Redesigning a nanobody against the heme-degrading monooxygenase IsdG

Target, the heme-degrading monooxygenase IsdG (possibly one domain of it): MFIAMNRFRIAKGQEDAFERIWLGRDSRLAELPGFLGFHLLKGPAAEDHTLYASHSSWASRADFDNWTQSEQFRSAHSSSGAGAGPGLYLGPPQFEGFEVRQTVPAAA

Starting binder, a nanobody: QVQLQESGGGLVQAGGSLRLSCAASGSVRNIISMGWYRQAPGKQREFVAISDLFFIFYAGSVKGRFTISRDNAKNTVYLQMNSLEPEDTAVYYCNVWNFTNQYWGQGTQVTVSA

Co-folded model of the target and the binder:
Amino acid sequence: MFIAMNRFRIAKGQEDAFERIWLGRDSRLAELPGFLGFHLLKGPAAEDHTLYASHSSWASRADFDNWTQSEQFRSAHSSSGAGAGPGLYLGPPQFEGFEVRQTVPAAA
Amino acid sequence: QVQLQESGGGLVQAGGSLRLSCAASGSVRNIISMGWYRQAPGKQREFVAISDLFFIFYAGSVKGRFTISRDNAKNTVYLQMNSLEPEDTAVYYCNVWNFTNQYWGQGTQVTVSA
């Protein structure tokens, strides 16, 4: 299992605007082989930003890689300026990929 | 290992347009984001635009004038720069992120004359 994390520094006071952009997206992730789930995460606030992250889970690294080459990915990236707003982001996102080495499932 | 080749820089009058290209080669299957940074003389390198997993991001100073686009089949990112101002003068660097590694191009000079 592979987890992709993408972290965003959202300017103080822009949190609702950022979350609305995500709610309006059609990522088509549920169509993809090996897609296991997605979360938008709200993290700690700092002096000038609130940390957010996207968290997506995939059956394998290969399934994640195939998504980046897919029509679904291309379609989501065909719009110029989508998701960008003045003063919304304090800088570029930071990506981290994780291979899952242990899973402890919840009890039934 | 990813190699980057920028092109499209040059000299243009204020109000003009340029289109930058950056082609990635090598281990390109797992490219996550492609984008552009710039560095003006005597200043630190600054973010311009990035095409990421879910979003396109622009610096406030270029929003509405610059447009990033991406062709994953060619592993190429483009920056369309319209309404150029003298303050846009800088070396523009292609930046590519593949999983945990970053790669930088050699840079292409953009000069905007008054």

IsdG is a bacterial enzyme that breaks down heme and so releases its iron. The site considered here was largely greasy and aromatic. Its helices supplied Phe18, Ile21, Trp22, Leu29, Phe64, Trp67 and Phe73, and its strands supplied Phe2, Phe8, Phe38 and Phe95. A loop rich in glycine and proline, from Ser80 to Pro93, lay alongside. Polar and charged groups, among them Asn6, Arg25, Arg61, Asn66 and His77, were interspersed. Residues in both chains are numbered sequentially, not by an antibody scheme.

The starting nanobody met this surface mainly with its second binding loop, CDR2. There Leu53, Phe54, Phe55 and Phe57 lay against the target's hydrophobic residues, while Asp52 hydrogen-bonded to the target's Asn6. CDR1 contributed Arg29 and Ile32, and CDR3 contributed Phe99. Every structure and every effect reported below was computed, by predicting the complex and judging its interface; nothing was measured. Each design altered the working design, meaning the best one found up to that point.

The first design carried two CDR2 swaps, F55L and F57I. Phe55 had lain against the target's Phe8, Phe18, Ile21, Trp22 and Arg25, and Phe57 against Phe8, Tyr89 and Pro93. The pair was expected to be a stronger binder and became the working design. Leu55 kept only Phe8 and Trp22, whereas Ile57 kept all of its predecessor's partners. Smaller aliphatic side chains evidently sufficed here, but the contacts do not explain the gain, nor can it be divided between the swaps.

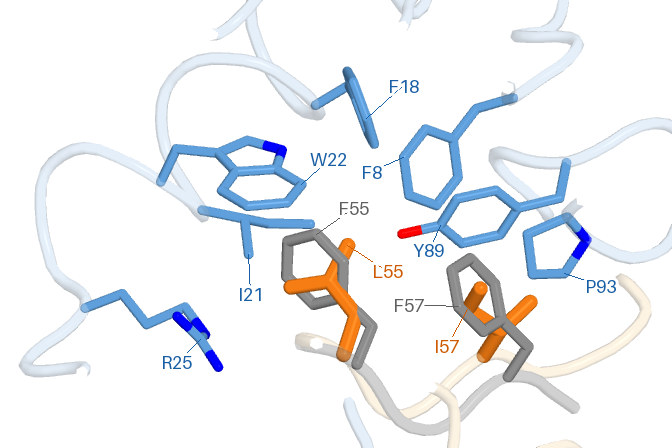
F55L and F57I, with the old side chains in gray, the new ones in orange and target residues including Phe8, Trp22, Tyr89 and Pro93 in blue. Throughout, dashed lines are the polar contacts of just the one model drawn; the text goes by what most predictions agree on, which may be fewer bonds.

The next design combined F54Y with L55F, which restored the original phenylalanine at 55. Phe54 had been surrounded by the target's Trp22, Arg25, Leu29, Phe38, Ser54 and Trp67, and its backbone hydrogen-bonded to Arg25. By the model, this version was less likely to bind, and the working design stood. Tyr54 lost Leu29 but gained Asn6 and a backbone hydrogen bond to Ser80, while Phe55 recovered Ile21 and Arg25. One possible reason is that tyrosine's hydroxyl was a poor match for so greasy a pocket.

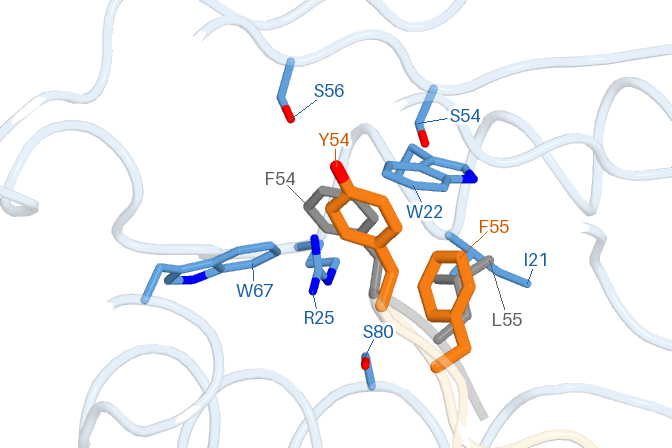
F54Y and L55F, drawn with target residues including Trp22, Arg25, Ser54 and Trp67.

A single swap followed, I56D, also in CDR2. Ile56 had made only slight contact with the target's Ser79. Predicted binding was stronger with aspartate, and I56D joined the working design. Asp56 still made only light contact, now near His77, Ser80 and Gly81. Since nothing else was changed, the predicted gain belongs to this swap; an acidic side chain probably suited these polar surroundings better than an exposed greasy one.

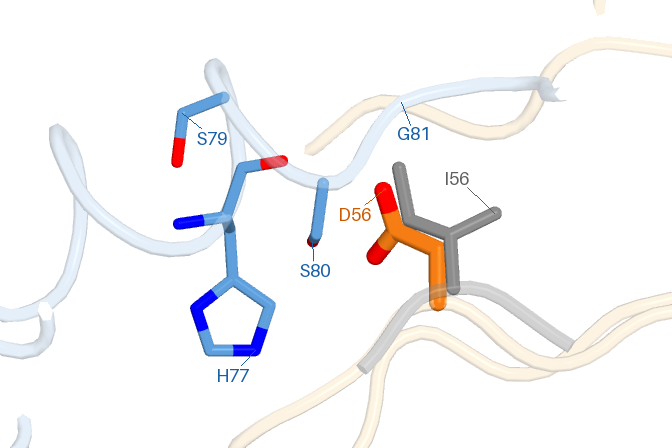
I56D, drawn with the target's His77, Ser79, Ser80 and Gly81.

Four swaps came together in the next design: V28I, F54W, L55P and F99V. Val28 had lightly touched the target's Gln69, Phe54 filled its aromatic pocket, Leu55 lay on Ile21 and Trp22, and Phe99 in CDR3 rested on Phe2, Arg61, Phe64 and Phe95. A large predicted loss resulted, and the working design was kept. Trp54 no longer met Phe38 or Ser54, Pro55 had little more than a light touch on Ile21, and Val99 kept only Arg61 and Phe95. Proline's rigidity may have disturbed the loop, though the design does not isolate it.

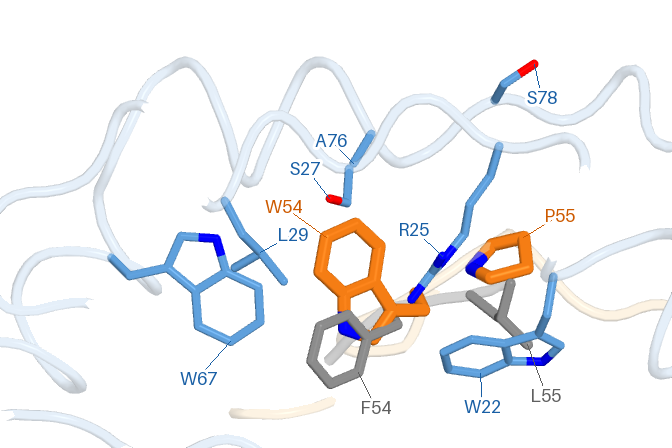
F54W and L55P, drawn with target residues including Trp22, Arg25, Leu29 and Trp67.

S51I and L53F were tried next. Ser51 had only brushed the target's His77, but Leu53 lay among Asn6, Phe64, Trp67 and Phe95, with a backbone hydrogen bond to His77. The pair was predicted to bind far more weakly and was dropped. The model no longer placed the complex with any confidence, so no new contacts can be described. The bulkier phenylalanine may not have fitted leucine's space, but S51I could have contributed.

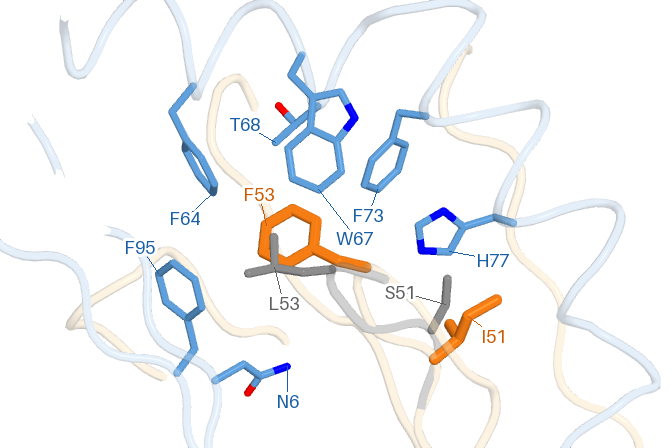
L53F and S51I, drawn with target residues including Asn6, Phe64, Trp67 and His77.

Another group consisted of N30D, D52Q, F54L and L55I. Asn30 had lightly touched the target's Arg61. Asp52 had hydrogen-bonded to Asn6 through its side chain and to His77 through its backbone, besides touching Pro93. Phe54 and Leu55 held the positions already described. This design was expected to be a much weaker binder and was not carried forward. Gln52 kept Asn6 and Pro93 but lost the bond to His77; Leu54 lost Leu29, Phe38 and Ser54; Ile55 gained Phe8 and Arg25 but lost Ile21. The thinner packing at 54 is a plausible cause, given that leucine is smaller than phenylalanine and not aromatic.

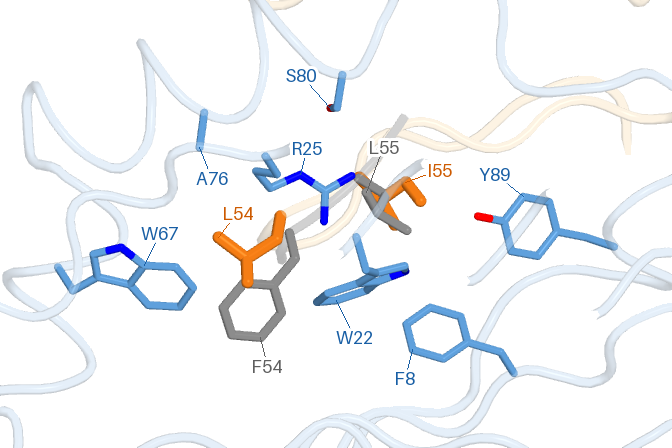
F54L and L55I, drawn with target residues including Phe8, Trp22, Arg25 and Trp67.

R29K, L53P, L55T and I57L made up the following design. Arg29 had offered a backbone hydrogen bond to the target's Gln69, Leu53 and Leu55 packed as before, and Ile57 touched Phe8, Tyr89 and Pro93. The model saw this version as far less likely to bind, and the working design remained in place. The complex lost any dependable arrangement. Proline at 53 and threonine at 55 both gave up greasy surface, a likely handicap, though the four effects cannot be separated.

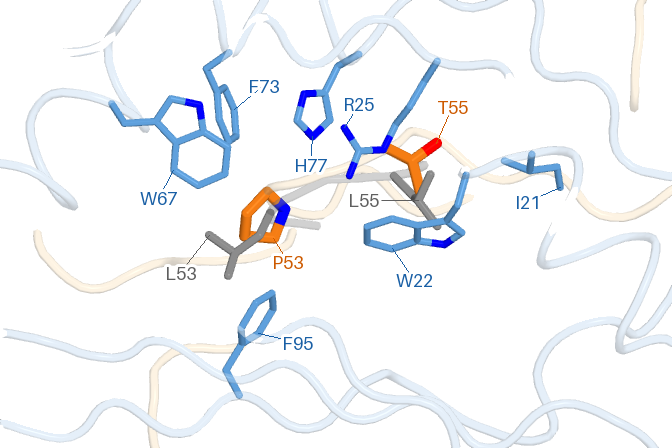
L53P and L55T, drawn with target residues including Ile21, Trp22, Trp67 and Phe95.

Two CDR2 swaps, L53S and Y58I, came next. Leu53 still sat among Asn6, Phe64, Trp67 and Phe95, and Tyr58 lay against the target's Ala82. Predicted binding was far weaker, so neither swap was retained. No trustworthy placement survived to show new contacts. Small, polar serine was probably a poor substitute for leucine beside aromatic residues, but the part played by Y58I is unknown.

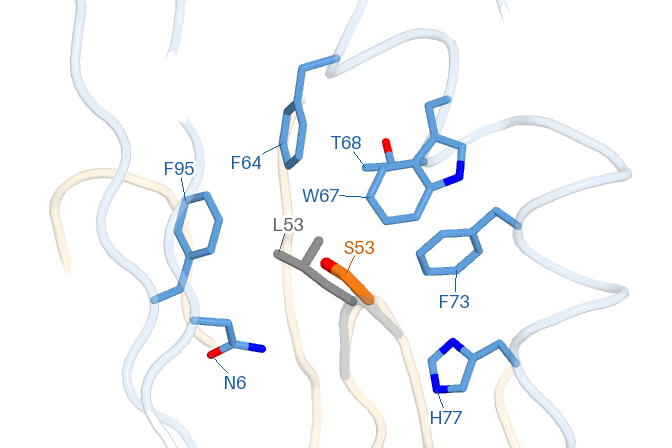
L53S, drawn with target residues including Asn6, Phe64, Trp67 and Phe95.

I50V, L53G, D56Q and F99I were then combined. Ile50 had rested on the target's Pro92, Leu53 on its aromatic cluster, Asp56 lightly near His77, Ser80 and Gly81, and Phe99 on Phe2, Arg61, Phe64 and Phe95. The predicted loss was large, and the working design was unchanged. The modelled complex was too uncertain to read. Glycine at 53 removed a whole hydrophobic side chain, which may have mattered most, but the mixture cannot show it.

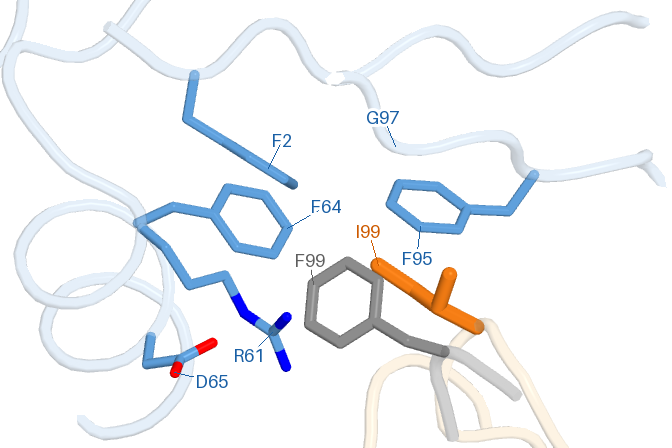
F99I, with the variant laid onto the earlier design's pose, beside target residues including Phe2, Arg61, Phe64 and Phe95.

The next group was D52K, F54I, Y58H and F99H. It altered the acidic partner of the target's Asn6, the aromatic side chain between Trp22 and Trp67, the tyrosine on Ala82 and the phenylalanine beside Phe2 and Phe95. This combination was predicted to bind much more weakly and was set aside. Again the complex had no reliable pose. D52K reversed a charge and F54I removed an aromatic ring, so either could have done harm, and the two cannot be told apart.

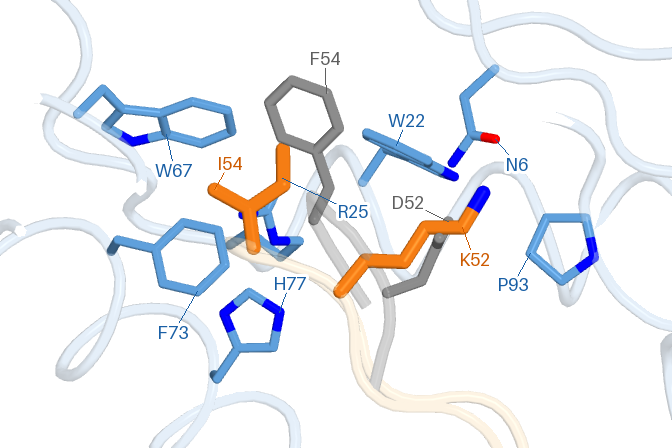
F54I and D52K, with the variant laid onto the earlier design's pose, beside target residues including Asn6, Trp22, Trp67 and His77.

L53G returned in a smaller design, paired with Y58V. The side chains replaced were again the leucine among Asn6, Phe64, Trp67 and Phe95 and the tyrosine on Ala82. By the model, the pair was far less likely to bind, and the working design stayed as it was. No settled contacts could be seen. Loss of greasy surface at 53 remains a reasonable inference, with Y58V as a possible accomplice.

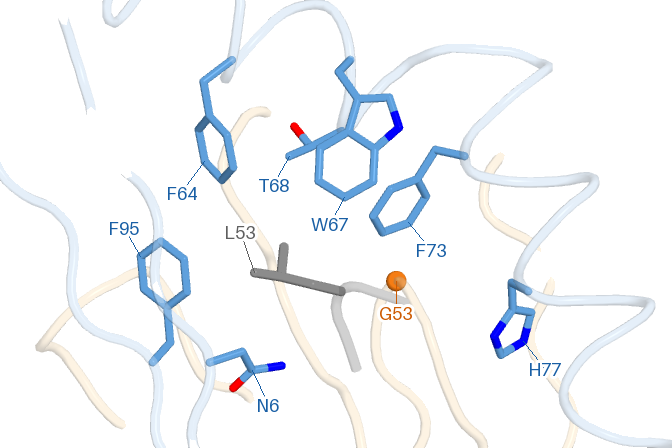
L53G, drawn with target residues including Asn6, Phe64, Trp67 and Phe95.

N30G, F54W, W97E and F99V followed as a set. Asn30 had lightly touched Arg61, Phe54 filled the pocket around Trp22 and Trp67, Trp97 in CDR3 had no steady contact, and Phe99 lay on Phe2, Arg61, Phe64 and Phe95. The set brought a predicted gain and became the new working design. Trp54 kept Trp22, Leu29, Phe38, Ser54 and Trp67, added Ser56, and formed a side-chain hydrogen bond to Ser54 while keeping its backbone bond to Arg25. Val99 held all of phenylalanine's partners, Gly30 lay near Asp65, Thr68 and Gln69, and Glu97 came lightly near Phe95. Tryptophan's large ring and polar NH probably suited this pocket, though the credit is shared among four swaps.

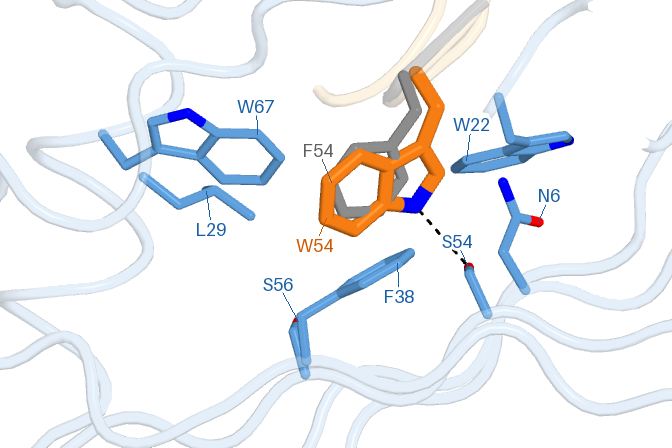
F54W, drawn with target residues including Trp22, Phe38, Ser54 and Trp67.

In CDR1, G30K and I32L were tried together. Gly30 had only light contacts, and Ile32 packed against the target's Phe64 and Phe95. The result was a weaker predicted binder, and the working design was kept. Leu32 retained both phenylalanines, but Lys30 came close to Arg61. Repulsion between these two positive charges is the likeliest reason. Arg29 also lost its side-chain hydrogen bond to Asn66.

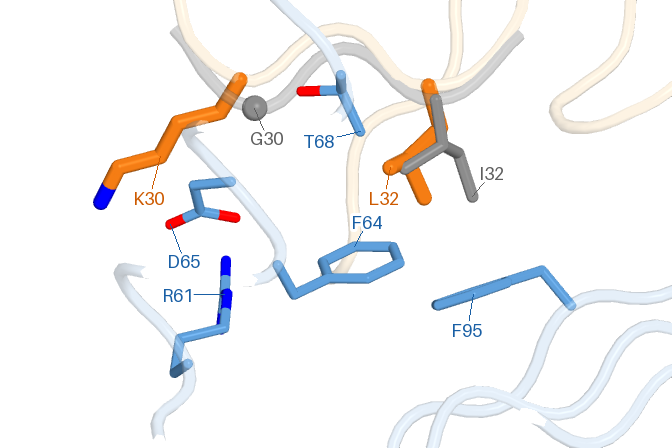
I32L and G30K, drawn with target residues including Arg61, Phe64, Asp65 and Phe95.

A larger change joined G30R, I31A, L53V and W54R. Ile31 had lightly touched the target's Thr68, Leu53 lay on Phe64, Trp67 and Phe95, and Trp54 filled its pocket with the hydrogen bond to Ser54. A heavy loss in binding was predicted, and none of the swaps was adopted. The complex could not be placed confidently. Putting a charged arginine where an aromatic ring had been buried probably hurt, but it was not tested alone.

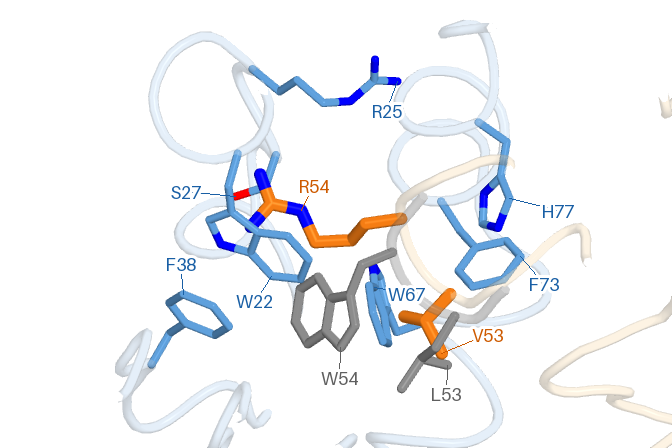
W54R and L53V, drawn with target residues including Trp22, Phe38, Trp67 and Phe73.

I50M and L53D came next, replacing the isoleucine on Pro92 and the leucine on Phe64, Trp67 and Phe95. This pair was expected to be a far weaker binder, and the working design stood. Here the new contacts were visible. Met50 kept Pro92 and added Pro93. Asp53 hydrogen-bonded to Asn6 and touched Phe73, but it gave up all of leucine's hydrophobic partners, and Trp54 lost its hydrogen bond to Ser54. A negative charge among aromatic residues was the probable fault.

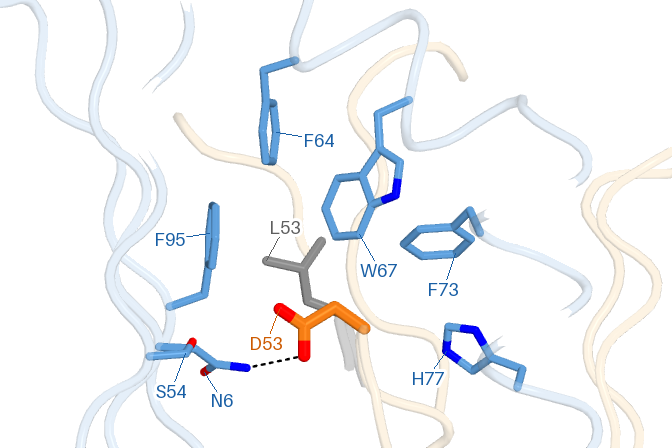
L53D, drawn with target residues including Asn6, Phe64, Trp67 and Phe95.

The following design held G30N, L55F, D56N and V99F, three of them returns to side chains seen earlier. Gly30 and Asp56 had touched the target only lightly, Leu55 lay on Ile21 and Trp22, and Val99 on Phe2, Arg61, Phe64 and Phe95. Predicted binding was weaker, and nothing was carried forward. Phe55 added Arg25, Phe99 lost Phe64, and Asn56 stayed near His77 alone. The contacts do not single out a cause, but larger aromatic side chains at 55 and 99 brought no evident benefit.

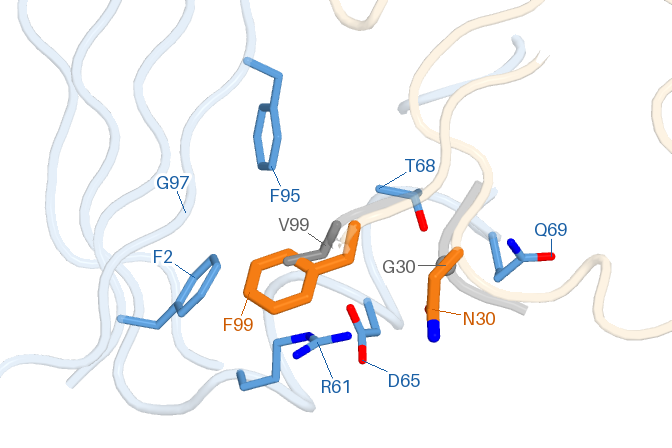
V99F and G30N, drawn with target residues including Phe2, Arg61, Asp65 and Phe95.

I32V was tested by itself. Ile32 had packed on the target's Phe64 and Phe95. The model expected essentially no change in binding, so the working design kept its isoleucine. Val32 touched the same two phenylalanines, while Ile50 moved from Pro92 to Pro93. Two similar, branched aliphatic side chains apparently served equally well.

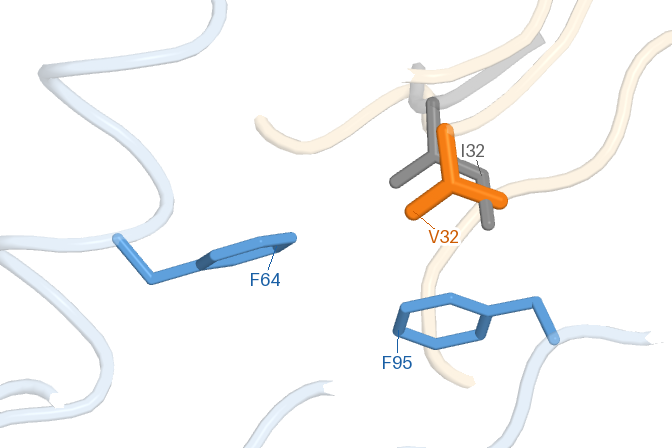
I32V, drawn with the target's Phe64 and Phe95.

The last design was also a single swap, L53R, at the leucine lying on Phe64, Trp67 and Phe95. It was predicted to bind far more weakly and was rejected. No confident arrangement of the complex remained. With no other change present, the loss belongs to this swap, and a long, positively charged side chain was probably ill suited to a hydrophobic cluster.

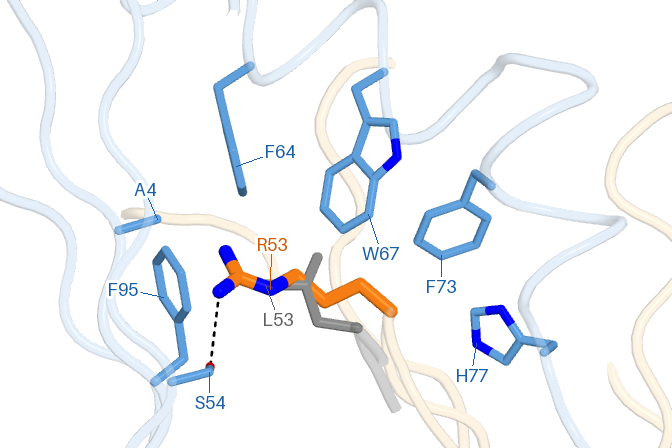
L53R, drawn with target residues including Phe64, Trp67, Phe73 and Phe95.

The overall best was therefore the design that introduced N30G, F54W, W97E and F99V on top of F55L, F57I and I56D. It was predicted to bind much more tightly than the starting nanobody, although the model was only moderately confident in its interface.

Final binder: QVQLQESGGGLVQAGGSLRLSCAASGSVRGIISMGWYRQAPGKQREFVAISDLWLDIYAGSVKGRFTISRDNAKNTVYLQMNSLEPEDTAVYYCNVENVTNQYWGQGTQVTVSA

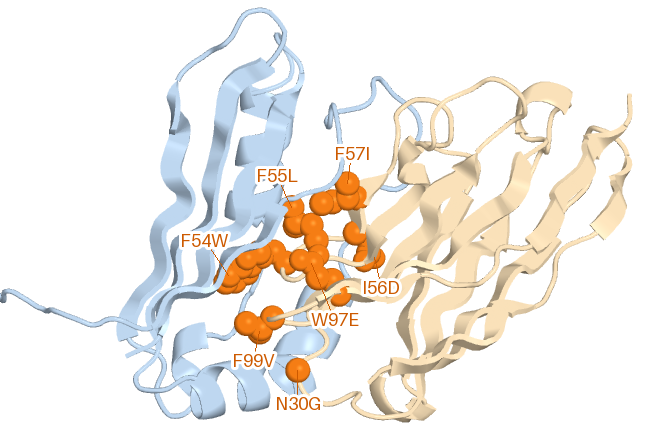
The whole final complex, with the target in pale blue, the binder in pale orange and the side chains that differ from the start as orange spheres.

Taken together, the predictions favor a binder that presents a compact hydrophobic CDR2 to this target. Position 53 appeared the least forgiving. Leucine suited the cluster of Phe64, Trp67 and Phe95, and every design that replaced it, whether with a larger, smaller, polar or charged residue, was predicted to be far weaker; only arginine was tested alone. Position 54 calls for a large aromatic side chain, with tryptophan in the best design. Tyrosine, leucine, isoleucine and arginine all appeared in weaker ones, and tryptophan itself did not rescue the design containing L55P.

Around this core, the predictions favor leucine at 55 and isoleucine at 57, although neither was tested alone. Aspartate at 56 has firmer support, since I56D was a predicted gain by itself. Asp52 is best kept for its links to Asn6 and His77, as both designs that changed it fared badly in company with other swaps. At 32, a branched aliphatic residue facing Phe64 and Phe95 is enough. Valine at 99 kept its contacts in the best design, and glycine at 30 avoided placing a positive charge near Arg61. What the predictions advise against is charge or lost hydrophobic surface at 53, loss of the aromatic ring at 54, and, more tentatively, proline within CDR2.